Biochemist: A tyrosine with a second one right beside it stands out at this site on our target, a PIN domain-containing protein. The target sequence is MIILDTSFIVAYYNTRDENHERAAELMKTLVNGEYGDLRITDYVFDECMTVMLIRLKSLPETIKIGELIKKSMEIFSVGKEIFEESWILFKRQKETAFSFTDCTTLEVMKKMGMGNIATFDRDFKKVKSINVIGF

The starting design, a 74-residue minibinder, is SSRLAELALRAAEAIPNDPEEALRAMEEFVEEGRRLGMSDIEMLAFLEEFADDNPEVMGGNTRRFFGYFGVALQ

How do they meet?

Structural biologist: The binder's third and fourth helices lie against a mostly helical surface, and its final residue reaches that tyrosine, the target's Y12. All structures and effects on binding here are computed, with nothing measured at the bench.

Biochemist: Is the binder change Y68R expected to enhance or reduce affinity?

Structural biologist: Expected to reduce it sharply. In the fourth helix, Y68 rests on target V31 and hydrogen-bonds to target N32. Arginine leaves no reliable binding pose, perhaps because a flexible, charged chain cannot replace the ring.

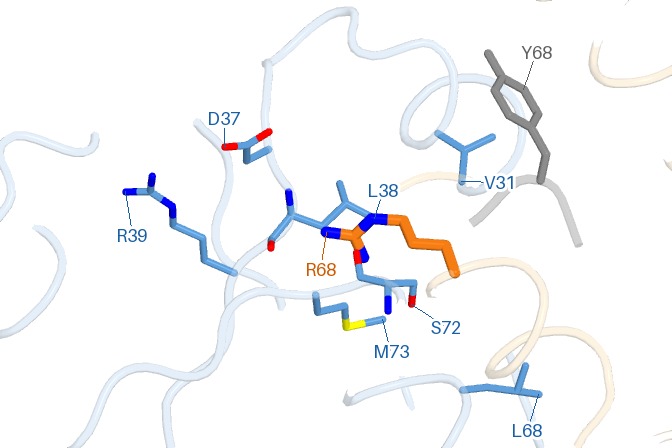
Y68R overlaid on the earlier pose near target V31, L68 and M73, with the old side chain gray, the new one orange and target residues blue. Dashes in these pictures mark polar contacts in a single prediction; the text goes by what most predictions agree on, which may be fewer bonds.

Biochemist: Is the binder improved by G67L?

Structural biologist: It appears not; predicted binding is far worse. G67, in the same helix, only grazes target V31 and S72. With leucine the pose becomes uncertain, suggesting there is too little room for it.

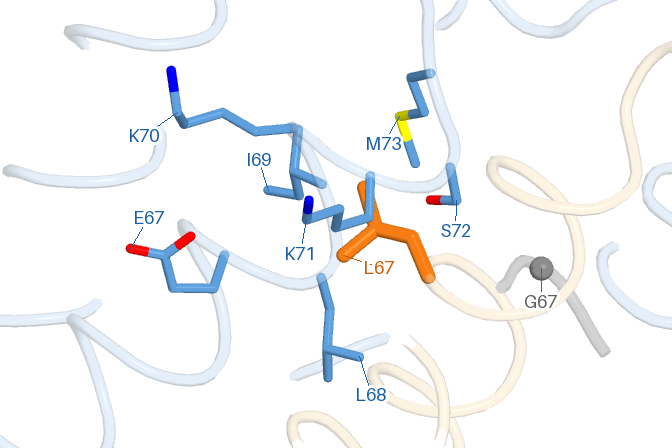
G67L overlaid on the earlier pose near target L68, K71 and S72.

Biochemist: Would you call Y68E favourable or unfavourable?

Structural biologist: Strongly unfavourable in the prediction, with no dependable pose. Glutamate can accept hydrogen bonds, but its charge is probably a poor substitute for a ring against the target's nonpolar V31.

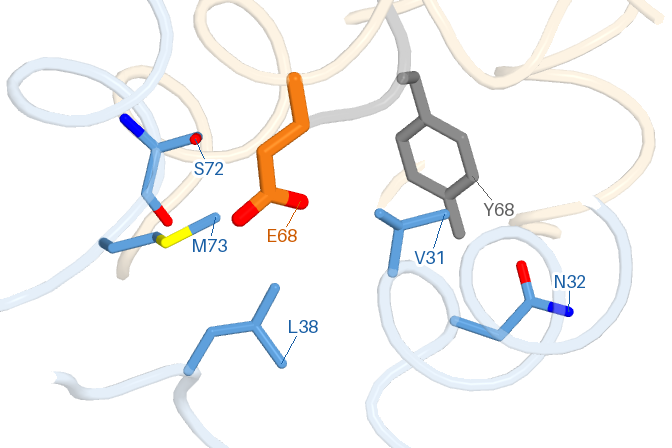
Y68E overlaid on the earlier pose near target V31 and N32.

Biochemist: Is Y68H likely to strengthen binding?

Structural biologist: No, it is predicted to weaken it greatly, again without a settled pose. Histidine is aromatic but smaller and more polar, so covering target V31 while reaching N32 may take tyrosine's size.

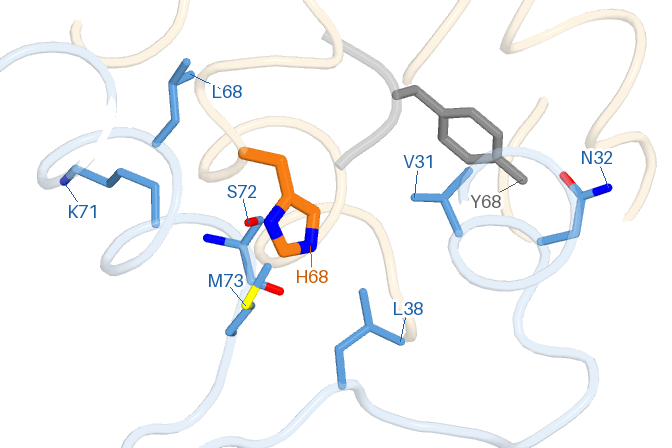
Y68H overlaid on the earlier pose near target V31, N32 and M73.

Biochemist: Which way should F66E move affinity?

Structural biologist: It is expected to fall steeply. F66, in the fourth helix, lies against target K71 and S72, and glutamate gives no trustworthy pose. A ring along the lysine's hydrocarbon stem seems worth more than an opposite charge.

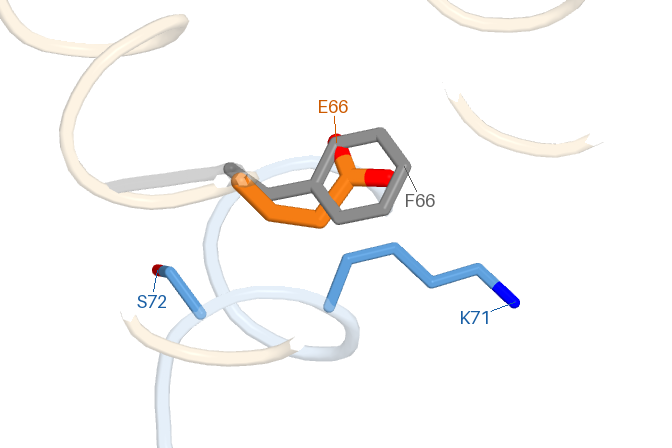
F66E with target K71 and S72.

Biochemist: Does L44T make a better binder?

Structural biologist: Apparently a much worse one, with no well-defined pose predicted. L44, in the third helix, only brushes target E67, so its contacts don't explain this. Threonine, shorter and less suited to helices, may disturb the binder's own packing.

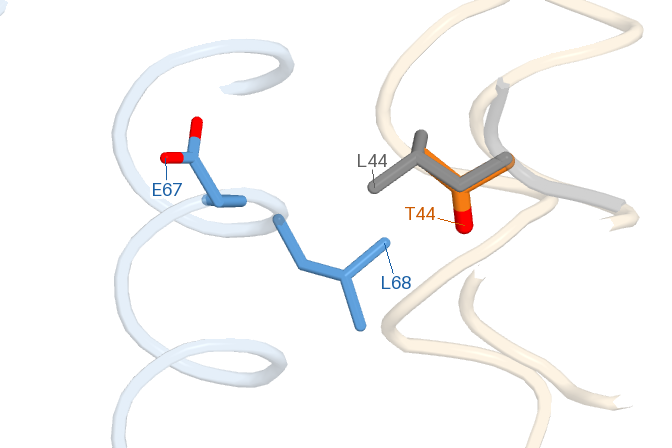
L44T overlaid on the earlier pose near target E67 and L68.

Biochemist: Is R63K favourable for binding?

Structural biologist: Favourable, by prediction. In the fourth helix, R63 sits against target S72, M73 and E74. Lysine keeps those contacts and adds hydrogen bonds to the backbone of target K70 and M73. Its compact charged tip may fit better among the carbonyls where that target helix ends. This becomes the current lead.

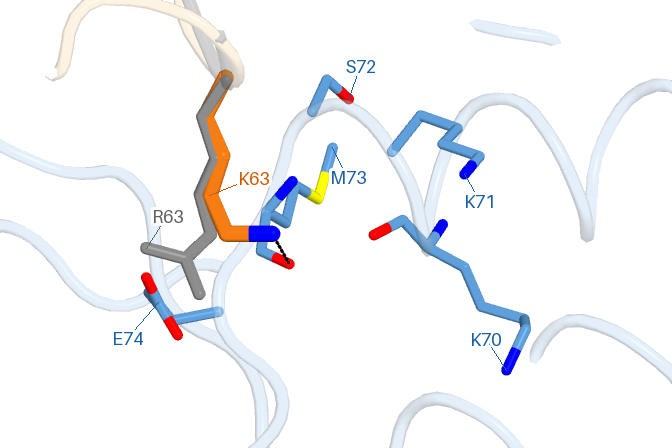
R63K with target K70 through E74.

Biochemist: On that lead, is K63E likely to tighten binding?

Structural biologist: No, the model suggests it weakens it. The backbone hydrogen bonds disappear, and of the packing only that on target S72 remains. Glutamate also approaches the target's acidic D37 and E74, so positive charge seems preferred here. K63 stays.

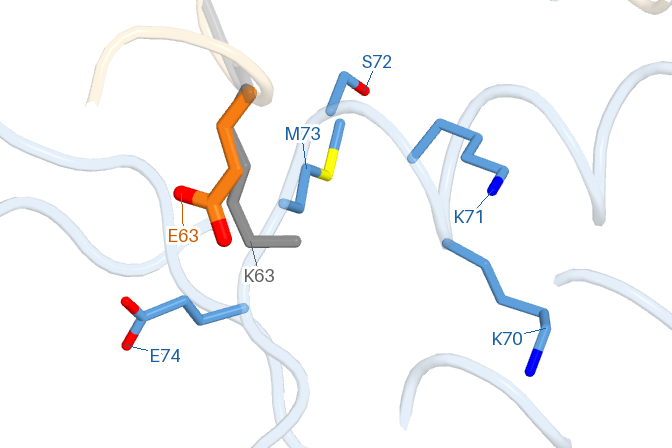
K63E with target K70 through E74.

Biochemist: Should we expect E48K to raise or lower affinity?

Structural biologist: Expect it to be lower. E48, in the third helix, forms a salt bridge with target K71, although it lies near target E67. Lysine still touches K71 but loses the bridge, which apparently outweighs escaping the neighbouring acid.

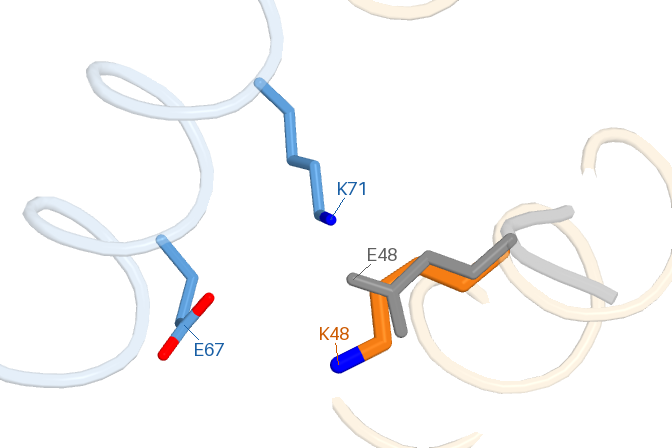
E48K with target E67 and K71.

Biochemist: Is T62I an improvement?

Structural biologist: It appears not; modelled binding worsens. Both residues, in the fourth helix, make only glancing contact with target K71, so the contacts leave this unexplained.

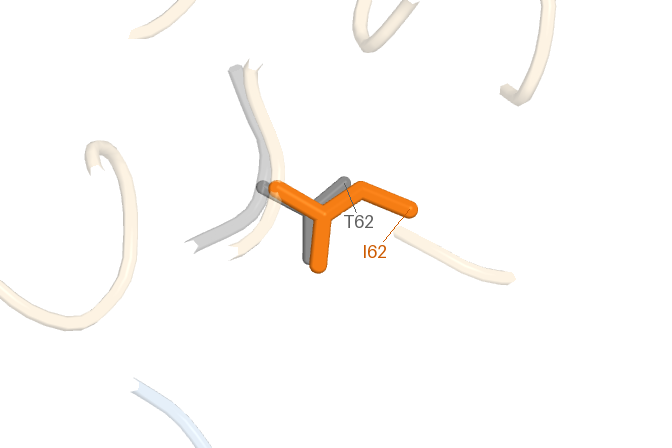
T62I, with no target residue close enough to be drawn.

Biochemist: Tell me whether L73Y is favourable or unfavourable.

Structural biologist: Very unfavourable, as computed. L73, late in the fourth helix, packs against target L68, whereas tyrosine merely skims target K64. Binder V71 picks up target M27, but binder I41 loses target K64, and binder R64 loses its hydrogen bond to target V31's backbone. The larger ring may shift the whole interface.

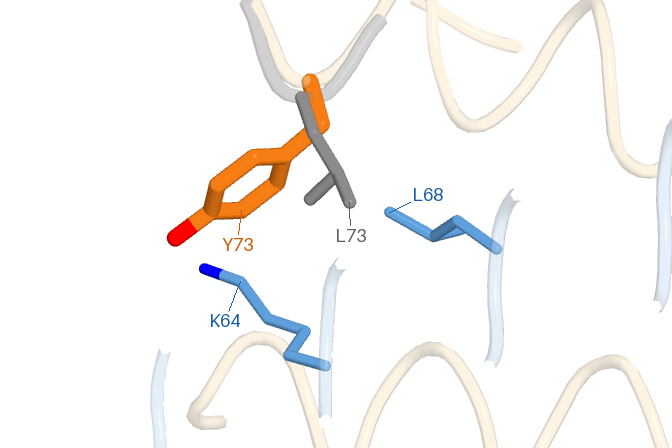
L73Y with target K64 and L68.

Biochemist: Is G70V likely to strengthen binding?

Structural biologist: Yes, that is the prediction. G70, in the fourth helix, hardly reaches target Y12 and L68. Valine packs against both and against Y13, and its backbone hydrogen-bonds to Y12. Binder V71 also gains contact with target M27. Valine probably fills a hydrophobic gap, and it joins K63 in the current lead.

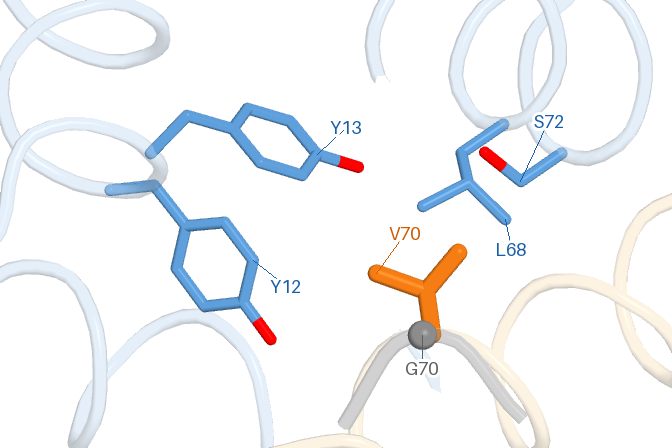
G70V with target Y12, Y13, L68 and S72.

Biochemist: Is I41L expected to enhance or reduce affinity?

Structural biologist: Expected to do neither. I41, in the third helix, leans on target K64. Leucine does too and adds target E67, without evident benefit. The current lead keeps isoleucine.

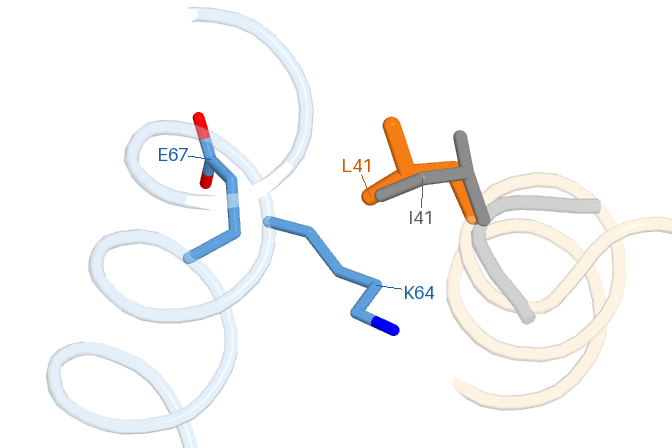
I41L with target K64 and E67.

Biochemist: Is the binder improved by D40Q?

Structural biologist: It appears not; predicted binding declines. D40, in the third helix, both packs and forms a salt bridge with target K64. Glutamine keeps only the packing, which points to the charge as the useful feature.

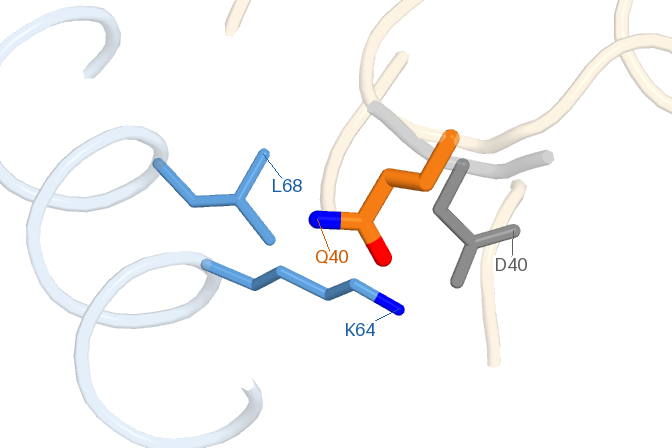
D40Q with target K64 and L68.

Biochemist: Does E27R come out favourable or unfavourable?

Structural biologist: Neither; it looks neutral in the model. E27, in the second helix, has no consistent target contact. Arginine brings positive charge near target K28, and binder Q74 loses its hydrogen bond to target Y12's backbone, with little net effect. This change is left behind.

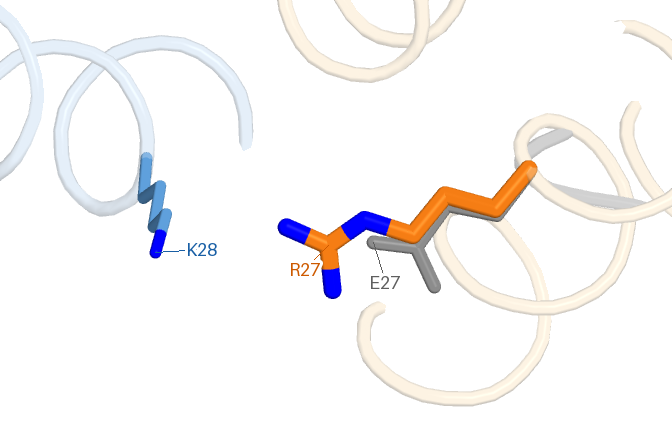
E27R with target K28.

Biochemist: Is V71L likely to strengthen binding?

Structural biologist: Yes, likely, going by the prediction. Both side chains, in the fourth helix, contact target M27, K28 and V31, so no new partner explains the gain. Leucine may fill the space more fully, and it generally suits helices better. The current lead takes it on.

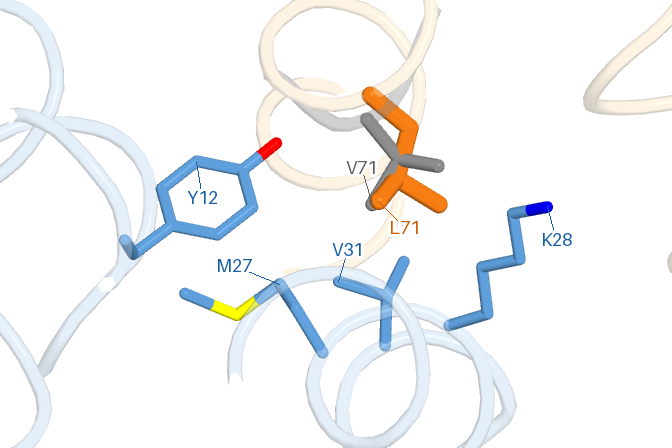
V71L with target Y12, M27, K28 and V31.

Biochemist: What is the expected effect of D40A on affinity?

Structural biologist: A predicted reduction. Alanine gives up the salt bridge and scarcely reaches target K64. As with glutamine, losing the charge seems costly, so D40 stays.

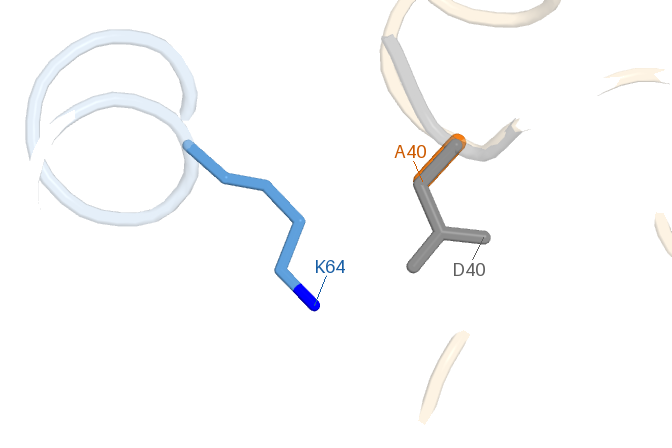
D40A with target K64.

Biochemist: Which design is best overall?

Structural biologist: The one carrying R63K+G70V+V71L, predicted to bind far better than the start, with a confidently modelled interface. Its sequence is SSRLAELALRAAEAIPNDPEEALRAMEEFVEEGRRLGMSDIEMLAFLEEFADDNPEVMGGNTKRFFGYFVLALQ

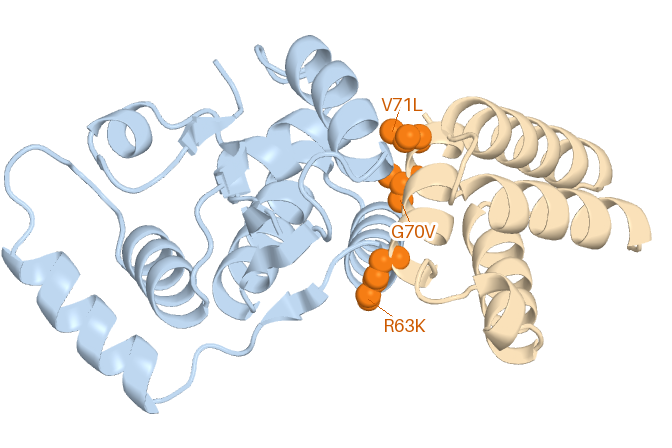
The final complex, with the target pale blue, the binder pale orange and side chains that differ from the start as orange spheres.

Biochemist: What does this target want from a binder?

Structural biologist: The predictions favour a fourth helix with closely fitted nonpolar side chains. That means binder V70 against target Y12, Y13 and L68, binder L71 against target M27, K28 and V31, and binder L73 against target L68. They also favour two binder rings: F66 on target K71 and S72, and Y68 spanning target V31 and N32.

Around these, they favour binder K63 bonding to the target backbone, and binder acids D40 and E48 paired with target K64 and K71. Binder L44, which packs on target L68 in the final model, is worth keeping, as is binder T62. Binder R64 and F69 also make contacts, but no round tests them.

On the binder, the predictions argue against bulk at 67, a large ring at 73, charged replacements for either ring, histidine at 68, an acid at 63, and giving up either salt bridge.